Q: The target is 2-amino-4-hydroxy-6-hydroxymethyldihydropteridine pyrophosphokinase, a folate biosynthesis enzyme, from Bacteroides graminisolvens. Its sequence is: MNTCIICLGSNDGREQNLQLARERLTEIYPSVRFSEAYLTAAEGLQNPSPFLNQVAVVHTRQTAHEVRATLKELEREAGRLPAHKQLEVIKLDADLLQFNDRVLKPADMQRSYVQRGMAQVMTNE

The binder is a nanobody that starts as: QLQLVESGGGLVQAGGSMRLSCAASRNITYFFMGWHRQAPGKQRELVAKIYFSLTDYADSVKGRFTISRDNTKNTVYLQMNSLKVEDTAVYYCAATMASWRWDYWGQGTQVTVSS

Where does it sit on the target?

A: It lies against a helical stretch near the target's C terminus, including Q115, M118 and M122, and reaches neighboring strands and a loop carrying N100 and D101. Numbering runs sequentially along each chain and follows no antibody scheme. Every structure and effect here is computed, and none is confirmed by experiment.

Q: With the starting design as the reference, what does F32M in CDR1 do?

A: Predicted binding is improved, and this mutant becomes the reference. F32 rests against target M118, A119 and M122, while methionine keeps the latter two and trades M118 for T123. Elsewhere, binder R26 gains a salt bridge to target D101, and binder Y51 reaches M122. Binder A98 exchanges its contacts with target T3 and N100 for I5, and binder W102 leaves N124. A flexible side chain may let the loops settle better than a rigid ring does.

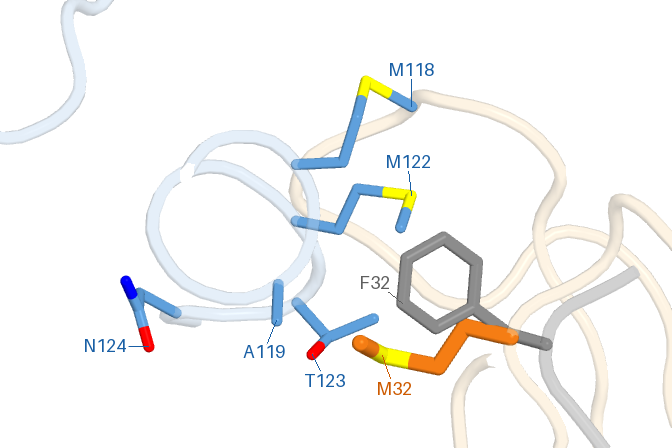
F32M, with the old side chain gray, the new one orange, and target residues including M118, A119, M122 and T123 blue. Here and below, any dashes link polar atoms that lie close in one sampled model; the description keeps to bonds found in a majority of the models.

Q: What about Y51F in CDR2?

A: It brings a large predicted loss. Y51 lies along target Q115, M118, A119 and M122, but with phenylalanine the nanobody cannot be placed reliably. Only the hydroxyl is removed, which suggests that it matters, although the contacts show no hydrogen bond to explain why.

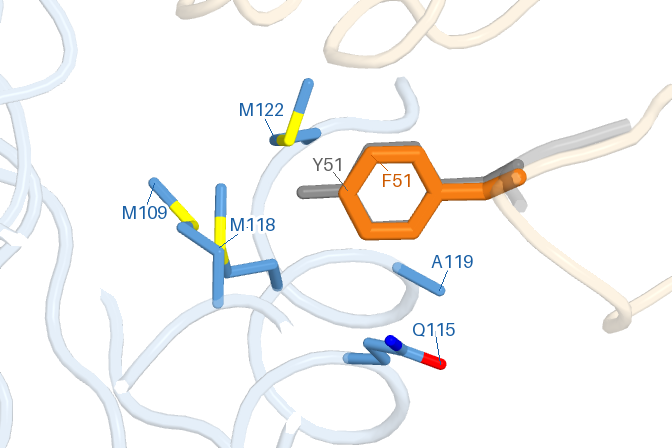
Y51F beside target Q115, M118, A119 and M122.

Q: How does A98V in CDR3 fare?

A: Predicted binding is essentially unchanged, so the reference keeps alanine. A98 touches I5 on a target strand, whereas the bulkier, branched valine touches N100 in the target's loop. The exchange appears to be roughly even.

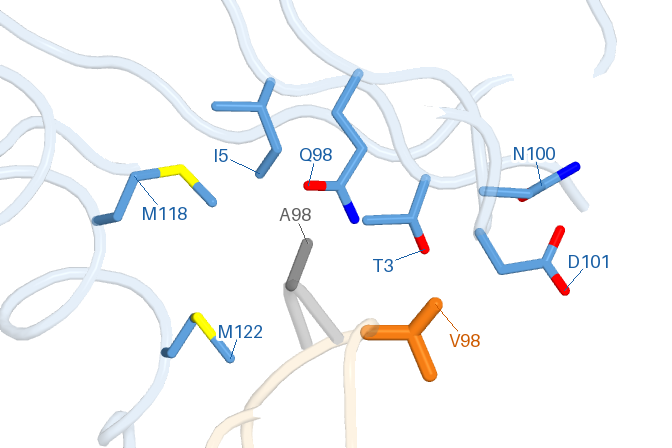
A98V among target residues including T3, I5 and N100.

Q: And a polar residue there, A98S?

A: This is computed to be about neutral, and alanine stays. Serine gives up target I5 and sits against T3 and N100, with no hydrogen bond evident for its hydroxyl. The position seems to tolerate fairly small side chains, polar or not.

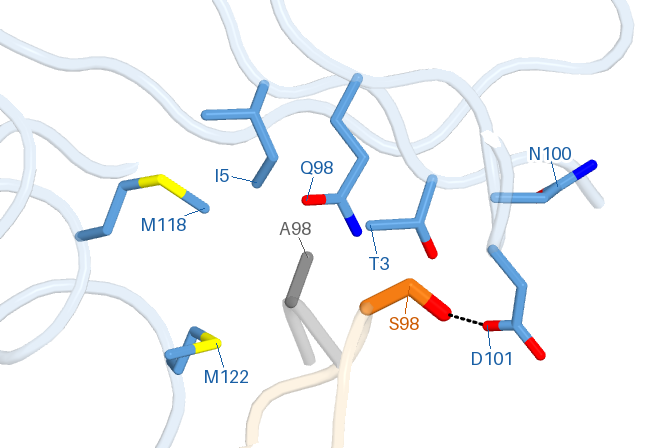
A98S among target residues including T3, I5 and N100.

Q: What happens next door with M97S?

A: The mutation is computed to be favorable and joins F32M in the reference. Methionine only leans on target Q98 and D101. Serine stays against D101, hydrogen bonds to both, and adds a backbone hydrogen bond to Q98. A short hydroxyl side chain plausibly suits an amide and a carboxylate better than a long nonpolar one. Target D101 also gains a contact from binder F31 and a hydrogen bond from binder Y104, while binder W100 reaches target V57.

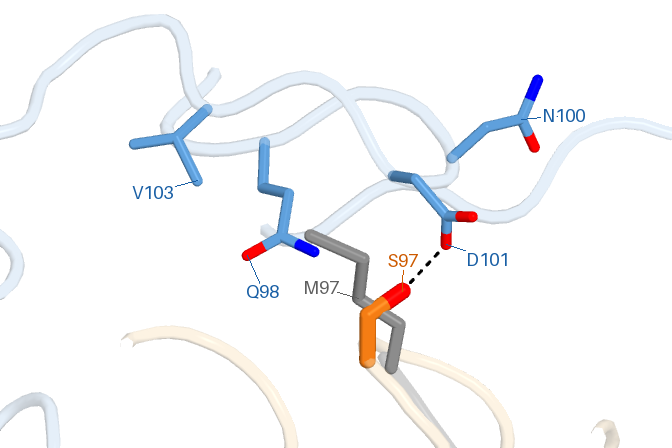
M97S with target Q98, N100, D101 and V103.

Q: Back in CDR2, what is the effect of Y51H?

A: Predicted binding is sharply reduced. The reference tyrosine touches target Q115, M118 and M122, and the mutant has no dependable binding position. Histidine is aromatic and can hydrogen bond, but its smaller, more polar ring may be a poor substitute against two methionines.

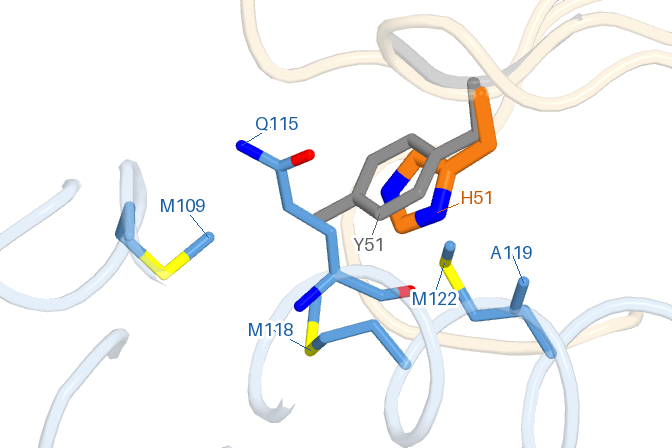
Y51H, laid onto the reference pose, near target Q115, M118 and M122.

Q: What does T96W in CDR3 give?

A: It gives a predicted gain, making the reference F32M+T96W+M97S. Threonine only grazes target M122 and T123, whereas the broad indole ring settles against M122, a good nonpolar partner for an aromatic face. Binder A98 gains backbone hydrogen bonds to target T3 and D101 and a contact with N100. Binder S97 loses its hydrogen bonds to target Q98 and D101, but the new interactions apparently outweigh them.

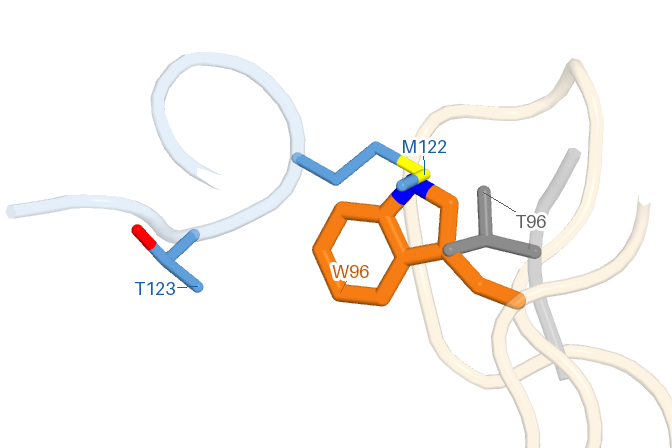
T96W beside target M122 and T123.

Q: How does K49L in CDR2 compare with that reference?

A: It is computed to be strongly unfavorable. Lysine rests against target T123, and the leucine mutant yields no trustworthy arrangement of the complex. Lysine's reach or charge may matter, but it shows no salt bridge to the target, and this contact hardly explains so large an effect.

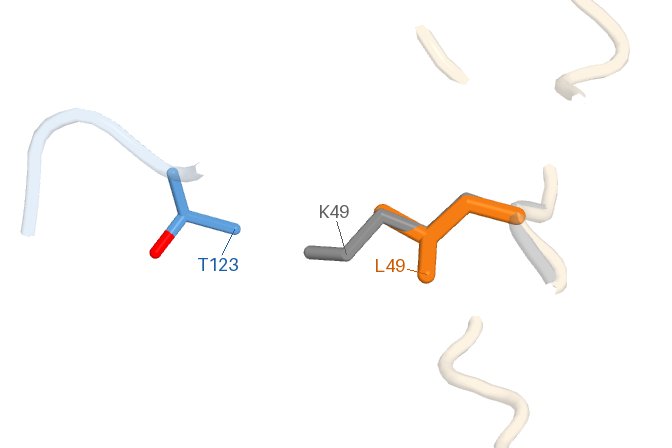
K49L, laid onto the reference pose, near target T123.

Q: And the smaller, polar K49S?

A: Predicted binding is again greatly reduced. Serine loses target T123 and finds no lasting partner in its place. Since neither a hydrophobic nor a small polar residue replaces lysine, its long, charged side chain seems important, and the reference keeps it.

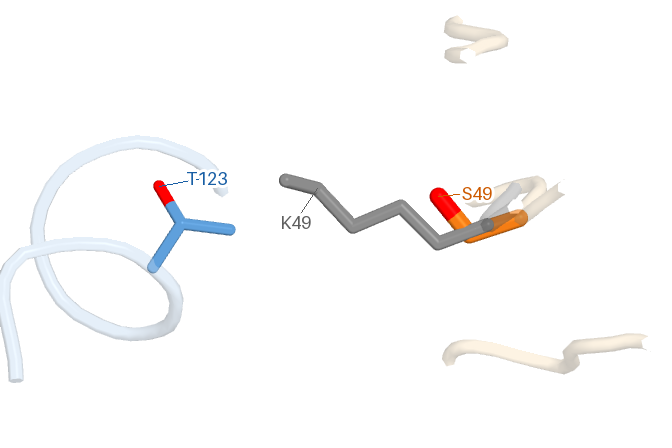
K49S near target T123.

Q: With W96 now present, what does restoring methionine through S97M do?

A: The result is a large predicted loss. Serine by now only brushes target D101, and methionine makes fuller contact with it. However, D101 loses its contact with binder F31 and its hydrogen bond to the backbone of binder A98. Binder W100 leaves target T3, picking up R33 and a hydrogen bond to H59. The longer side chain seems to push CDR3 out of a better arrangement.

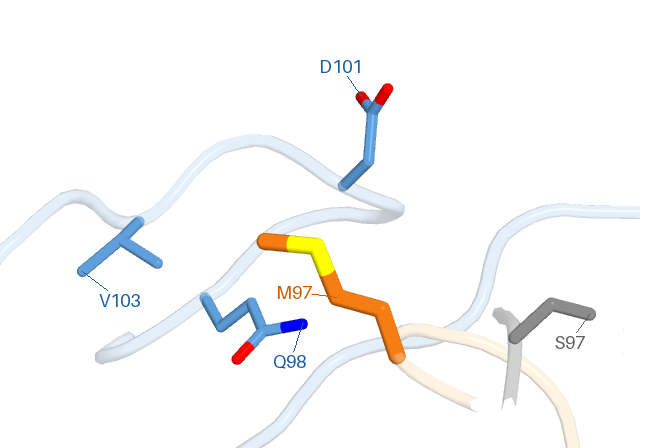
S97M with target Q98, D101 and V103.

Q: What about W96I?

A: Predicted binding is much reduced. Tryptophan lies against target M122, which isoleucine scarcely reaches, and a new contact between binder M32 and target A119 does not compensate. Threonine and isoleucine both fall short here, suggesting that the position needs the reach and flat surface of a large ring.

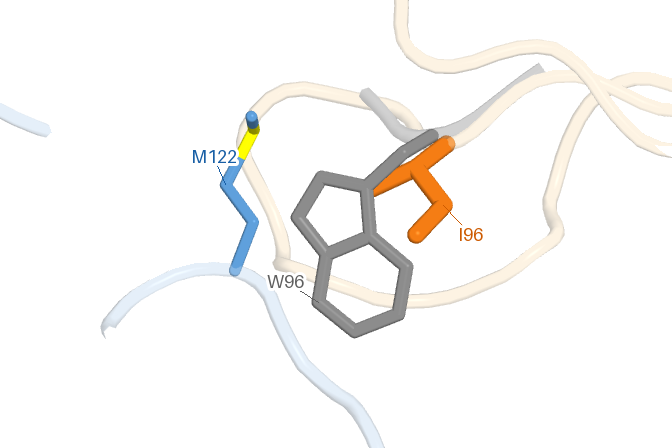
W96I beside target M122.

Q: Further along CDR3, how does W100L fare?

A: It is computed to be highly unfavorable. W100 spans target T3, I5, V57 and H59 on the strands and V121 and M122 on the helix, and it hydrogen bonds to the backbone of V121. Leucine retains only M122. Binder M32 gains target T123, while binder F31 loses D101. Leucine is hydrophobic, but it has no side-chain donor and is probably too small to bridge strands and helix.

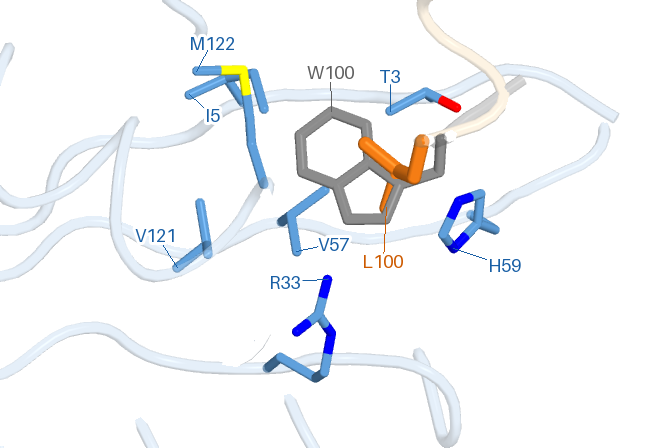
W100L among target residues including T3, I5, V57, H59, V121 and M122.

Q: What does a positive charge do, as in S97K?

A: A large predicted loss follows. Lysine presses on target D101, which serine only skims, yet no salt bridge appears. Binder A98 loses its backbone hydrogen bond to D101, and binder W100 gives up target T3 and I5 while gaining R33. The resemblance to S97M suggests that a long side chain here disturbs its neighbors, charged or not.

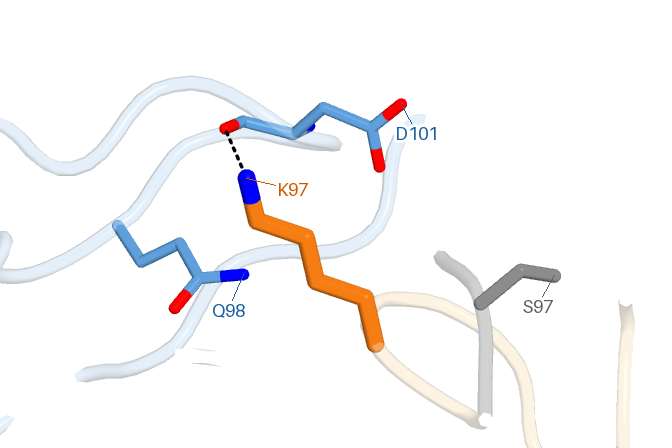
S97K with target Q98 and D101.

Q: And removing a side chain with W100G?

A: Predicted binding is reduced by a wide margin. Glycine makes no consistent contact with the target, so the tryptophan's packing across strands and helix disappears along with its hydrogen bond to V121. Binder Y104 gains a hydrogen bond to target D101, which seems a poor return. Glycine may also make CDR3 floppier.

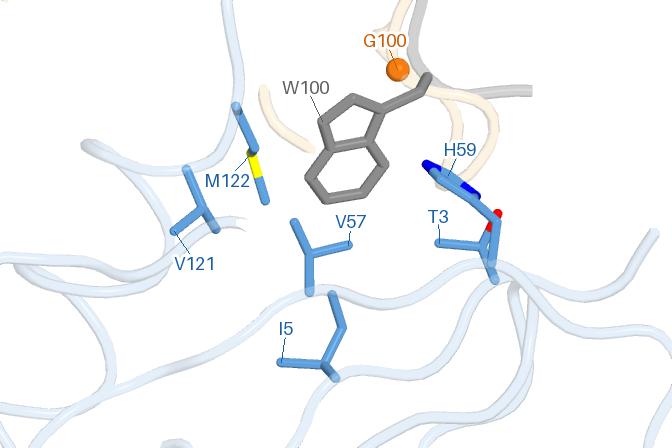
W100G among target T3, I5, V57, H59, V121 and M122.

Q: What comes of an aliphatic residue in CDR2, Y51I?

A: This mutation is computed to be very unfavorable. Tyrosine covers target Q115, M118 and M122, while the mutant's placement is too uncertain for its contacts to be read. Taken with phenylalanine and histidine, isoleucine suggests that this position needs both tyrosine's ring and its hydroxyl.

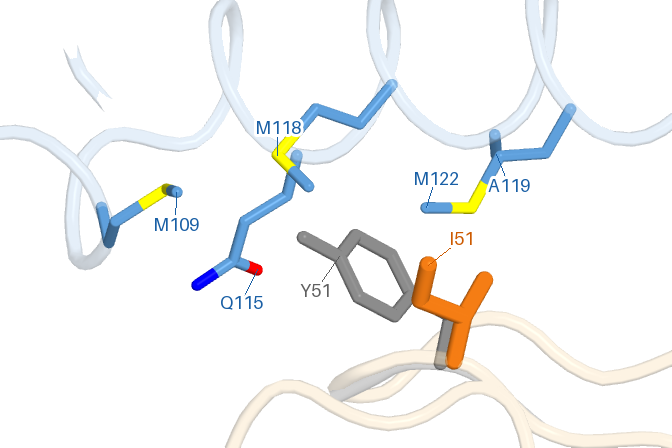
Y51I beside target Q115, M118, A119 and M122.

Q: And its neighbor, F52S?

A: It carries a heavy predicted loss. F52 lies against target Q115, and with serine no well-defined complex emerges. The ring may cover the glutamine or help shape CDR2, though the contacts cannot settle which.

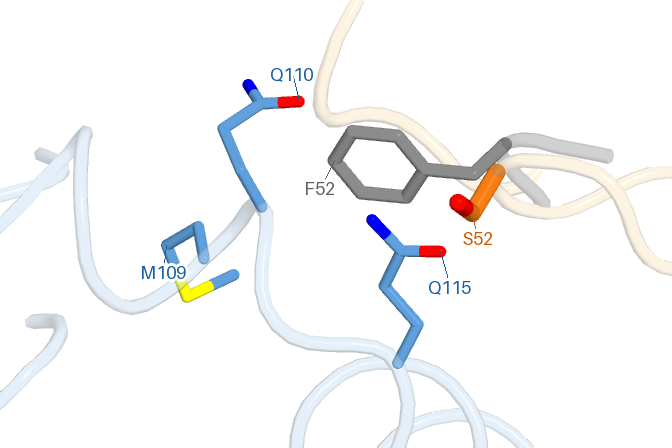
F52S, laid onto the reference pose, near target M109, Q110 and Q115.

Q: Which design is best overall?

A: It is F32M+T96W+M97S, whose predicted binding is greatly improved over the start and whose interface is modelled with confidence. Its sequence is: QLQLVESGGGLVQAGGSMRLSCAASRNITYFMMGWHRQAPGKQRELVAKIYFSLTDYADSVKGRFTISRDNTKNTVYLQMNSLKVEDTAVYYCAAWSASWRWDYWGQGTQVTVSS

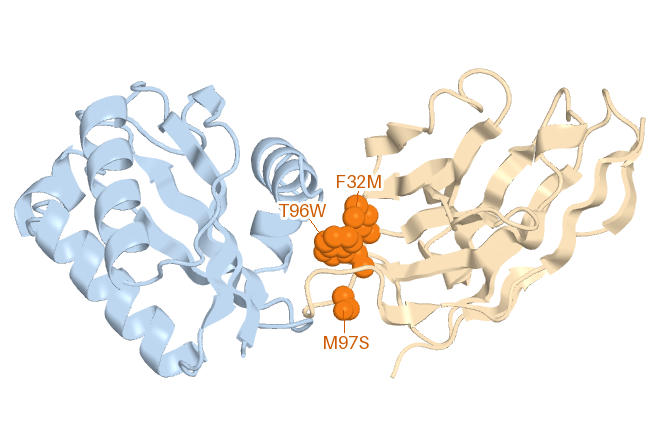
The whole final complex, with the target pale blue, the binder pale orange, and the side chains of F32M+T96W+M97S as orange spheres.

Q: What does this target want from a binder?

A: The predictions favor nonpolar and aromatic packing around target M122, supplied by a flexible methionine at binder position 32, tyrosine at 51, and tryptophans at 96 and 100. W100 also bridges to the target's strands and hydrogen bonds to the backbone of V121. In CDR2, they favor keeping K49 against target T123 and F52 against Q115. Binder Y30, F31 and L54 add contacts, but their preferences are untested.

Beside the target's polar D101 loop, they favor a small serine at binder position 97, apparently leaving room for the backbone of A98 to hydrogen bond. Alanine, serine and valine fare alike at 98, at least before positions 96 and 97 change. The predictions argue against long side chains at 97, smaller residues at 52, 96 or 100, and replacing K49 or Y51, even when the change is as modest as removing the tyrosine's hydroxyl.